User: The target is the bacterial nitrogen regulatory protein P-II, and the binder is a 90-residue minibinder.

Target sequence: MDKKLTKIDIITSPSKFEDLKEELSKIGIAGMTVSNVLGCGMQKGHKEFYRGRTVDINLLQKIKIEIVVCEVPVETVVETAKKVLHTGNFGDGKIFIYDVANVIRISNGAEGRDALQYNED

Starting design: GSDRARLEPEPEQAEAFARALSQIQEVLLEQNGDRIVFTAFYFDEDGELRVLSRTLPLAEVADLRRAVGEFIIEVMRSAVSGIRVVPLDQ

In silico complex, binder last:
């Protein structure tokens, strides 16, 4: 009853996806939603002709990986992702962590932890 | 490429602009069918992480670069009270 539901969004480079997927699978992550997104990089422009600073806005291809966990510890997911994604350079990515009030599986009405069990039907 | 945009603070706004830039953590665009969803993660002035989202019909976006710039201006206004920022070039 007191199992916490947590959503974890990982935003990172497409080149890291296969390694990340493999390592997350090893710690028991069975389902994830993966989408292609454009990330907006904001870099300082060099404009001697204008007053004040400018910022160039660039669009970069990234992936967004969305996971909801209950039994797998959040800290384990975060540690795993950091291990795979870290290079020390700009662009390694970010992880956003959210509280989730509830999960409801539409097919059978299961809620919470039971809604996350993928092996139904 | 053509998806680049450029922003500049109004005069006397350079410090607020730098602050707003440091508060923005991620800005994402995702096409969802015939719509574009913009999402920003940023810290507000109280240091709380916020998520701002806007959805536009793809057909209404004449210039993606301008649309991204307008969204980022909205995010900056949410992150720093009273900030004034304009896009330089469509």
């Amino acid at each position: 009853m007191d199992k916490k539901l947590t959503k974890i969004d990982i935003i990172t480079s497409p080149s890291k996806f296969e390694d990340l997927k493999e390592e997350l699978s090893k710690i028991g992550i069975a389902g994830m939603t993966v989408s292609n997104v454009l990330g907006c990089g904001m870099q300082k422009g060099h404009k001697e002709f204008y007053r004040g600073r400018t910022v160039d806005i660039n669009l970069l291809q990234k992936i967004k990986i969305e996971i909801v966990v209950c039994e797998v510890p959040v800290e384990t997911v975060v540690e795993t992702a950091k291990k795979v994604l870290h290079t020390g350079n700009f662009g390694d990515g970010k992880i956003f962590i959210y509280d989730v009030a509830n999960v409801i599986r539409i097919s059978n009405g299961a809620e919470g932890r039971d809604a996350l069990q993928y092996n139904e039907d | 490429g053509s998806d680049r945009a450029r922003l500049e603070p109004e005069p006397e706004q350079a410090e607020a602009f730098a602050r707003a830039l440091s508060q923005i953590q991620e800005v994402l665009l995702e096409q969802n069918g015939d719509r574009i969803v913009f999402t920003a993660f940023y810290f507000d002035e109280d240091g709380e992480l916020r998520v701002l989202s806007r959805t536009l019909p793809l057909a209404e976006v004449a210039d993606l670069r301008r649309a991204v710039g307008e969204f980022i201006i909205e995010v900056m206004r949410s992150a720093v009270s009273g900030i004034r920022v304009v896009p330089l070039d469509q």

How does this design sit on the target?

Advisor: Every structure and binding outcome here is predicted from modeled complexes, not measured. The binder's first strand pairs with the backbone of target Val55 and Ile57, and its second with that of target Leu38 and Cys40. Its helices cover target Met42, Val55, Ile57 and Leu59, while its sheet meets a patch formed by target Ile11, Phe96 and Tyr98. Each trial edits the reference, the best binder so far, and is compared with it.

User: Binder Val51 only grazes target Tyr98. Is Val51 to Glu tolerated without loss of predicted affinity?

Advisor: No, predicted affinity is lost. Glu51 also just grazes that ring, so it may bring a charge near an aromatic patch without a compensating bond.

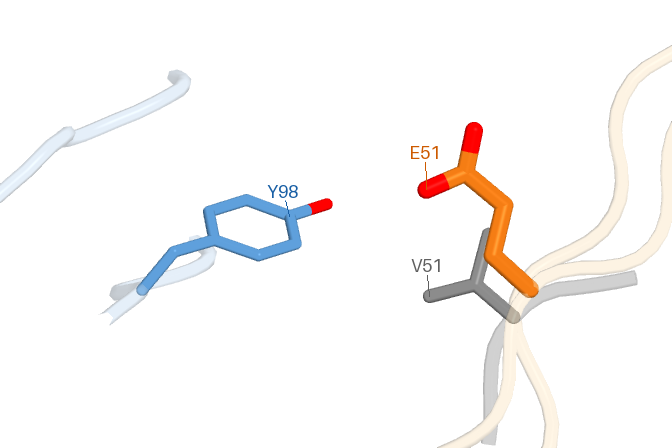
Val51 to Glu beside target Tyr98, with the old side chain gray, the new one orange and the target blue. These views use one predicted model apiece and draw its polar contacts as dashes; the text goes by what most predictions agree on, which may be fewer bonds.

User: Binder Leu28 touches target Ile11, Leu29 target Leu38 and Leu59, Phe41 target Phe96 and Tyr98, and Val68 target Cys40 and Ile57. Are Leu28 to Lys, Leu29 to Ile, Phe41 to Tyr and Val68 to Ala together predicted to strengthen or weaken binding?

Advisor: They are predicted to weaken it greatly, and no reliable complex emerges. Lost hydrophobic packing is plausible, but no single edit can be blamed.

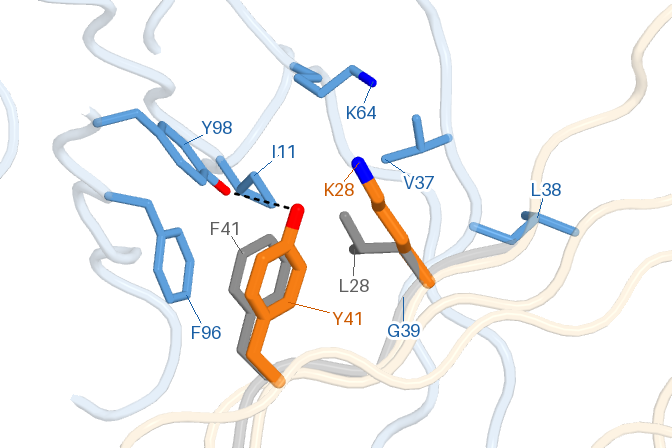
Leu28 to Lys and Phe41 to Tyr, with target Ile11, Val37, Phe96 and Tyr98.

User: Binder Leu49 rests against target Phe96. What happens to predicted affinity with Leu49 to His?

Advisor: Predicted affinity falls. His49 reaches both target Phe96 and Tyr98, but its polar ring probably suits this patch less than leucine does.

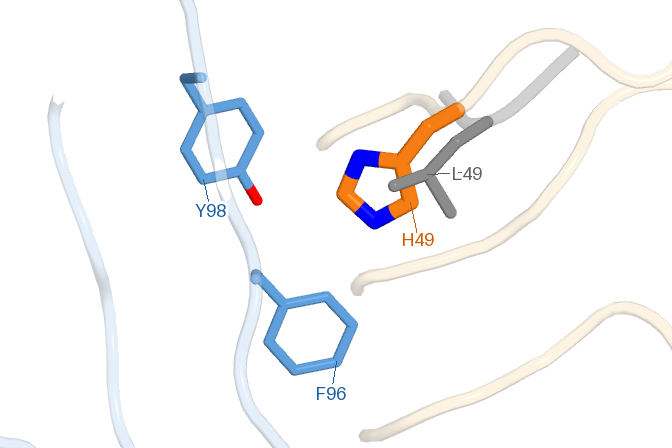
Leu49 to His, with target Phe96 and Tyr98.

User: Binder Glu8 touches target Thr54, and Leu29 pairs with target Leu38 and covers target Leu59. Do Glu8 to Leu and Leu29 to Lys reduce predicted binding?

Advisor: Yes, predicted binding drops sharply, and the binder's placement becomes uncertain. A charge beside target Leu59 may be costly, though neither edit is isolated.

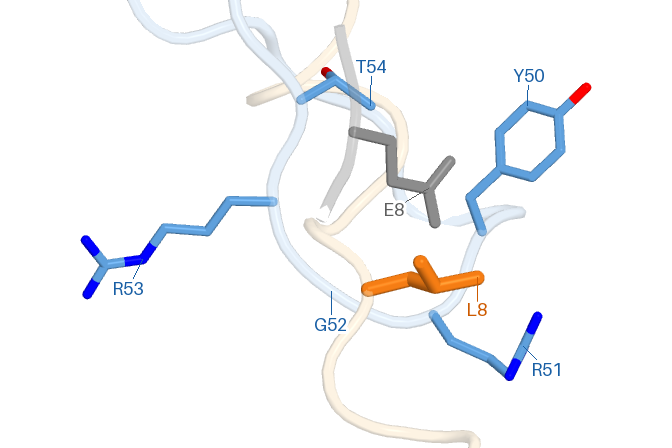
Glu8 to Leu, laid onto the earlier design's pose near target Arg53 and Thr54.

User: Binder Pro11 has no steady contact, while Gln25 touches target Phe96 and makes a backbone hydrogen bond to target Lys94. Are Pro11 to Gln and Gln25 to Tyr tolerated?

Advisor: No, modeled affinity is lost. Tyr25 lies against both target residues without that bond, and the binder shifts, unpairing its Ala5 from target Ile57. Those losses may contribute.

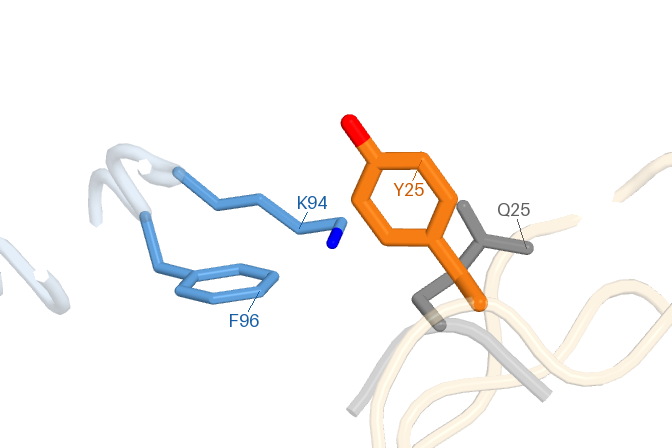
Gln25 to Tyr, with target Lys94 and Phe96.

User: Binder Leu7 pairs with target Val55 and touches target Ile57, and Phe41 covers target Phe96 and Tyr98. Are Leu7 to Tyr and Phe41 to Arg predicted to strengthen or weaken binding?

Advisor: They are predicted to weaken it. Tyr7 loses steady contact. Arg41 forms a salt bridge with target Asp9 and a hydrogen bond with target Tyr98, but sits near target Lys64. Either the loosened strand or charge repulsion could be responsible.

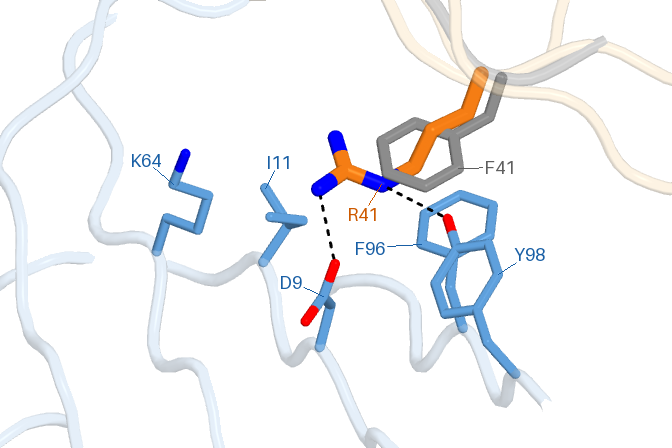
Phe41 to Arg, with target Asp9, Lys64, Phe96 and Tyr98.

User: Binder Arg6 touches target Thr54 and forms a salt bridge with target Asp56, close to the like-charged target Lys47. Phe41 still covers the aromatic patch. What happens with Arg6 to Ser and Phe41 to Trp?

Advisor: Predicted affinity rises, and this becomes the reference. Trp41 contacts target Ile11 and Phe96 and hydrogen-bonds to target Tyr98, while Ser6 has no steady partner. The binder shifts, losing first-strand backbone bonds but meeting target Phe49 and Tyr50. The larger ring, relief of repulsion, or both may help.

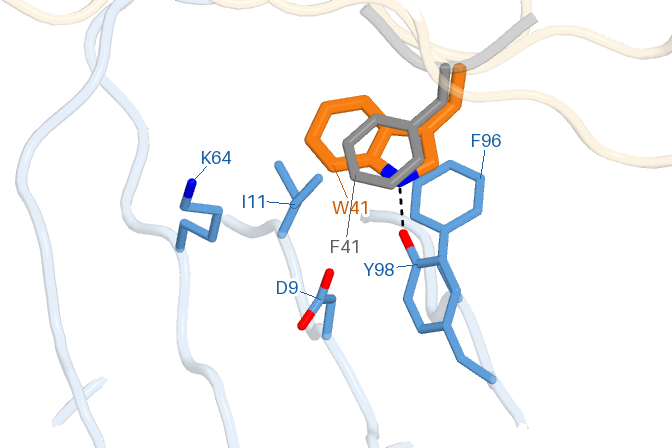
Phe41 to Trp, with target Ile11, Phe96 and Tyr98.

User: Binder Phe17, Leu21 and Met76 now surround target Phe49, and Arg66 brushes target Thr54. Do Phe17 to Ser, Leu21 to Phe, Arg66 to Leu and Met76 to Gln reduce predicted binding?

Advisor: Yes, they reduce predicted binding. The pose moves, binder positions 17, 21 and 76 lose steady contact, and Leu66 only skims target Arg53. Dismantling the hydrophobic cluster is a likely cause.

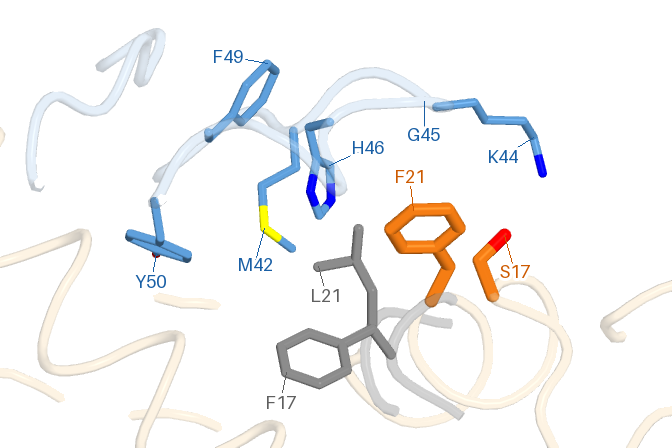
Leu21 to Phe and Phe17 to Ser, with target Met42, His46, Phe49 and Tyr50.

User: Binder Ala18 just reaches target His46. Is Ala18 to Glu tolerated?

Advisor: Yes, with predicted affinity about unchanged, so the reference stays. Glu18 only brushes target His46, Lys47 and Tyr50, apparently finding no firm partner for its charge.

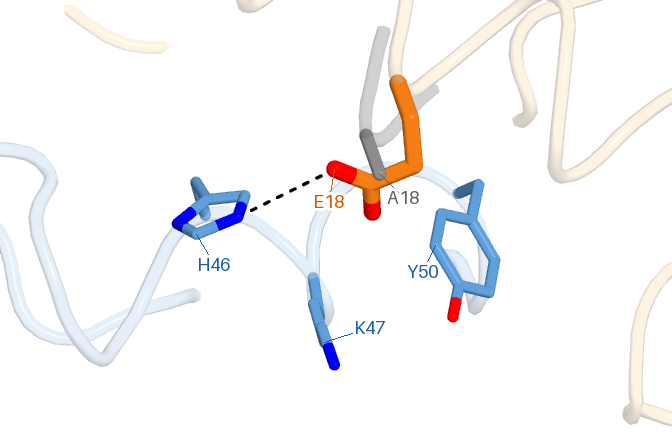
Ala18 to Glu, with target His46, Lys47 and Tyr50.

User: Binder Glu26 touches target Ile11 and Phe96 and forms salt bridges with target Lys62 and Lys94. Leu29 pairs with target Leu38. Are Glu26 to Asp and Leu29 to Gln predicted to strengthen or weaken binding?

Advisor: They are predicted to weaken it severely, leaving no trustworthy pose. Aspartate's shorter reach or the loss of hydrophobic leucine could unsettle the second strand.

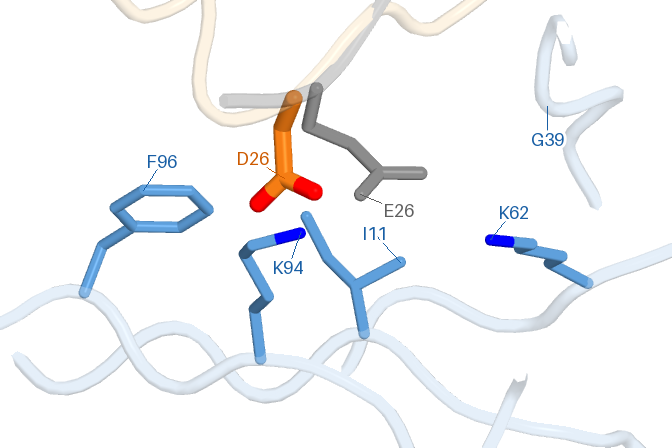
Glu26 to Asp, laid onto the earlier design's pose near target Ile11, Lys62, Lys94 and Phe96.

User: Binder Pro9 leans on target Tyr50. What happens to predicted affinity with Pro9 to Ala?

Advisor: Predicted affinity rises, and the edit joins the reference. In a shifted pose, Ala9 pairs with the backbone of target Arg53, binder Ala5 rejoins target Ile57, and binder Ser6 hydrogen-bonds to target Asp56. Alanine has the backbone NH that proline lacks, which probably helps extend the strand pairing.

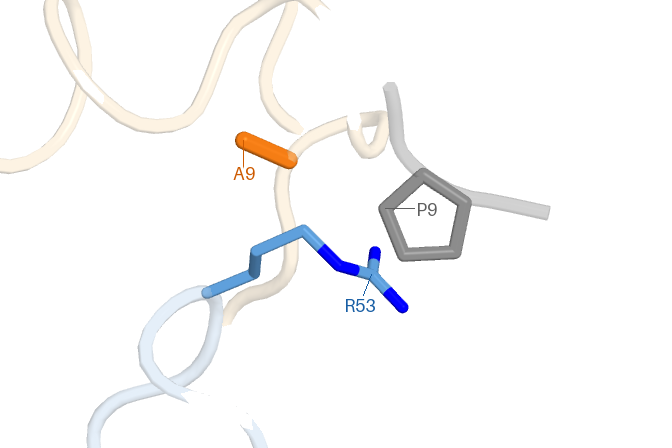
Pro9 to Ala beside target Arg53, with the old binder laid onto the new pose.

User: Binder Glu26 now touches target Ile11 and Phe96 without its salt bridges. Does Glu26 to Met reduce predicted binding?

Advisor: No, predicted binding holds, and the reference stays. Met26 lies against target Ile11, Lys94 and Phe96, but binder Trp41 leaves target Ile11, perhaps an even trade.

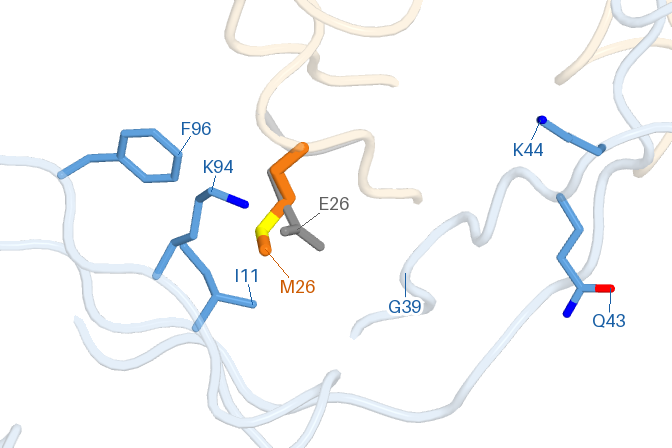
Glu26 to Met, with target Ile11, Lys94 and Phe96.

User: Binder Ala9 pairs with target Arg53. Is Ala9 to Glu tolerated?

Advisor: No, computed affinity is lost. Glu9 has no steady contact, and the shifted binder loses bonds to target Asp56 and Ile57. Glutamate also has a backbone NH, so small size or neutrality seems to matter too.

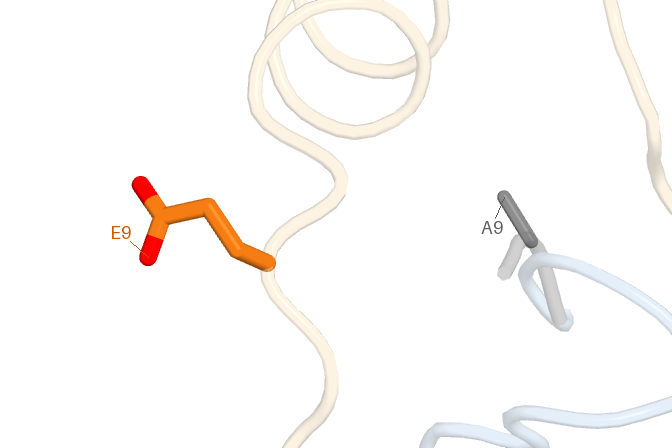
Ala9 to Glu, with the old binder laid onto the new pose and no target residue close enough to draw.

User: Binder Ala14 lightly touches target Arg53. Is Ala14 to Glu predicted to strengthen or weaken binding?

Advisor: It is predicted to weaken it. Glu14 grazes target Lys47 and Tyr50 as the binder moves and first-strand bonds break. The reference pose may need a small residue here.

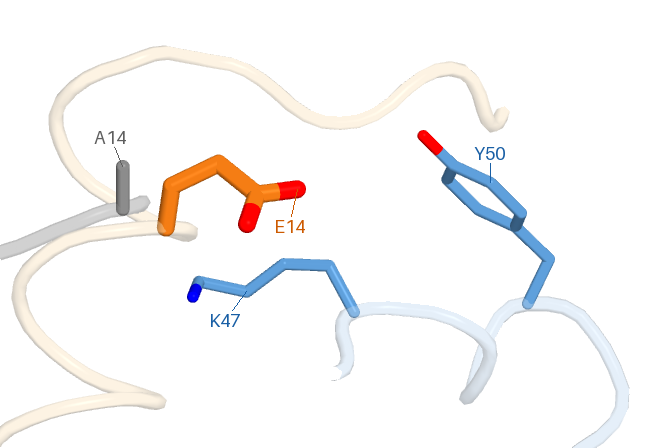
Ala14 to Glu near target Lys47 and Tyr50, with the old binder laid onto the new pose.

User: Binder Ala18 has no steady contact, Glu26 touches target Ile11 and Phe96, Val51 grazes target Tyr98, and Arg65 skims target Ile57 and Leu59. What happens with Ala18 to Glu, Glu26 to Met, Val51 to Glu and Arg65 to Thr?

Advisor: Predicted affinity rises, and all four enter the reference. Glu18 forms salt bridges with target Lys44 and Arg53, Met26 adds contact with target Lys94, Glu51 hydrogen-bonds to target Tyr98, and Thr65 rests on target Ile57. Alone, on earlier references, the first two edits are neutral and the third harmful. The new glutamates may benefit from now having partners, but no edit can take sole credit.

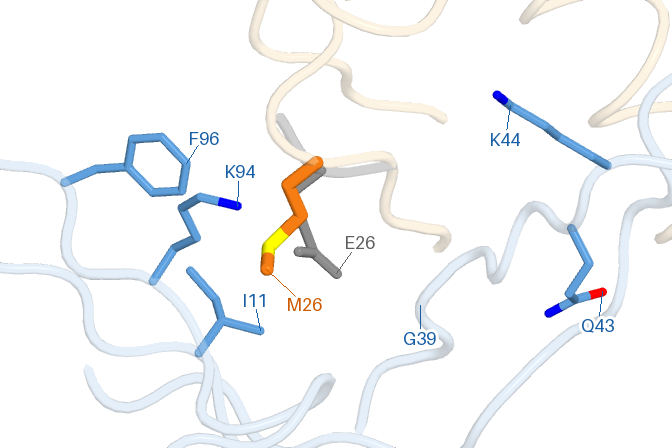
Glu26 to Met, with target Ile11, Lys44, Lys94 and Phe96.

User: Binder Gln31 makes no lasting target contact. Does Gln31 to Arg reduce predicted binding?

Advisor: No, predicted binding holds, and the reference is unchanged. Arg31 makes none either, which probably explains the indifference.

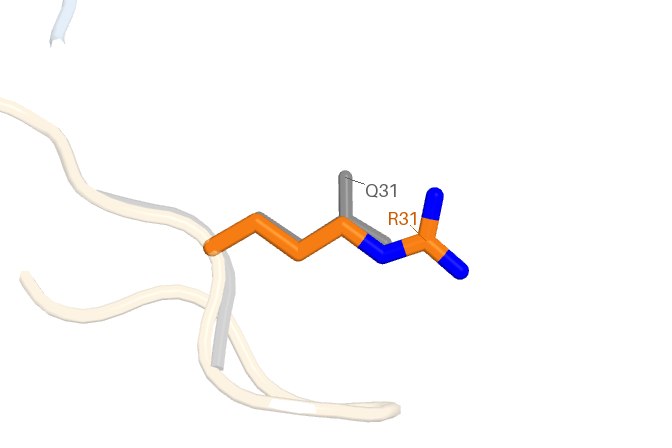
Gln31 to Arg, with no target residue close enough to draw.

User: Binder Ala5 and Leu7 pair with target Ile57 and Val55, while Met26 and Trp41 share target Phe96. Are Ala5 to Leu, Leu7 to Ile, Met26 to Glu and Trp41 to Arg tolerated?

Advisor: No, predicted affinity falls steeply. The strand pairing survives, and Arg41 gains a salt bridge with target Asp9, though binder Glu51 loses its bond to target Tyr98. Removing tryptophan's ring may matter, but the contacts do not explain so large a drop.

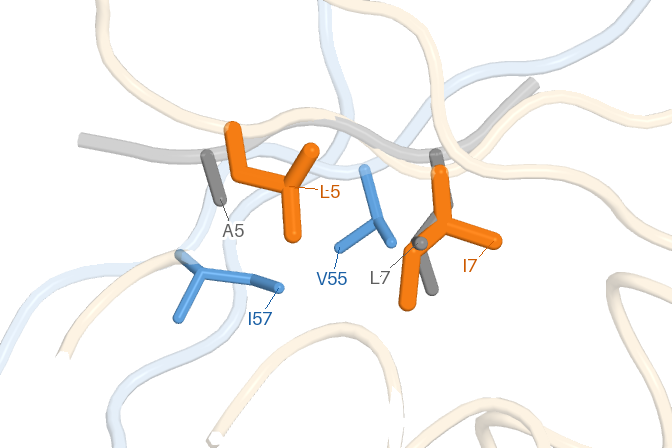
Leu7 to Ile and Ala5 to Leu, with target Val55 and Ile57.

User: The side chain of binder Leu7 nestles against target Val55 and Ile57. Is Leu7 to Gln predicted to strengthen or weaken binding?

Advisor: It is predicted to weaken it. Gln7 loses steady contact, and the shifted binder gives up bonds to target Asp56 and Ile57, although its Glu10 finds target Arg53. Hydrophobic packing here probably anchors the strand.

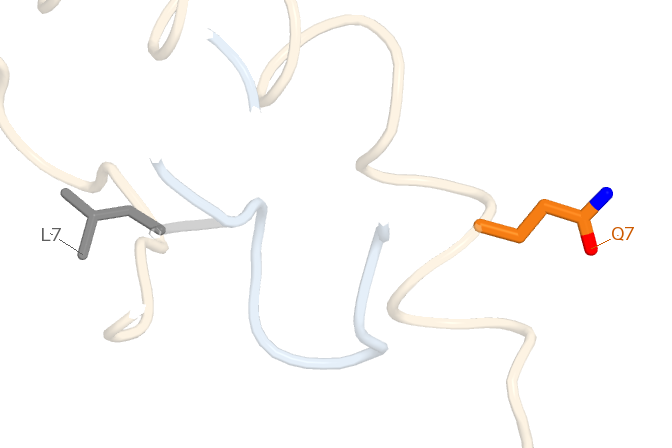
Leu7 to Gln, with the old binder laid onto the new pose and no target residue close enough to draw.

User: Which design is best overall?

Advisor: It carries Arg6 to Ser, Pro9 to Ala, Ala18 to Glu, Glu26 to Met, Phe41 to Trp, Val51 to Glu and Arg65 to Thr. It is predicted to bind far better than the start, with a confidently modeled interface.

Final design: GSDRASLEAEPEQAEAFERALSQIQMVLLEQNGDRIVFTAWYFDEDGELRELSRTLPLAEVADLTRAVGEFIIEVMRSAVSGIRVVPLDQ

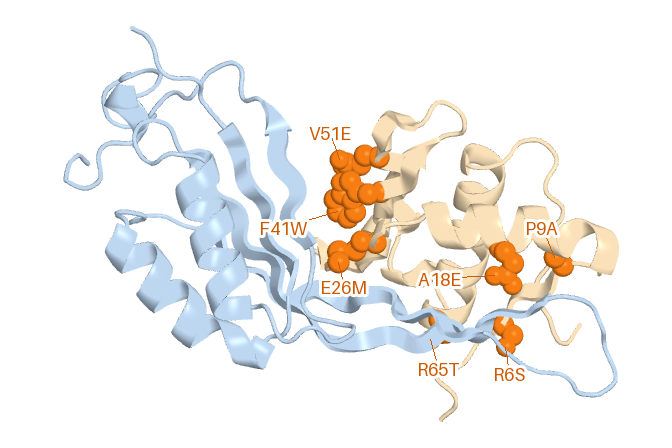
The whole final complex, with the target pale blue, the binder pale orange and side chains that differ from the start as orange spheres.

User: What does this target want from a binder?

Advisor: The predictions favor two paired strands: binder positions 5, 7 and 9 along target Ile57, Val55 and Arg53, and binder positions 27 and 29 along target Cys40 and Leu38. They favor hydrophobic leucine at binder position 7 and small alanines at 9 and 14, with binder Phe17, Leu21, Leu64 and Ile72 covering nearby hydrophobic surface.

The patch at target Ile11, Phe96 and Tyr98 appears to suit aromatic and nonpolar side chains, such as binder Trp41, Leu28 and Leu49, although position 26 accepts methionine or glutamate. Binder glutamates fit where they find partners: 18 with target Lys44 and Arg53, 30 with target Lys64, and 51 with target Tyr98.

The predictions disfavor glutamine at binder position 7, proline or glutamate at 9, glutamate at 14 and histidine at 49. Arginine at 41 and replacing Leu29 also look risky, though that evidence comes only from combined edits.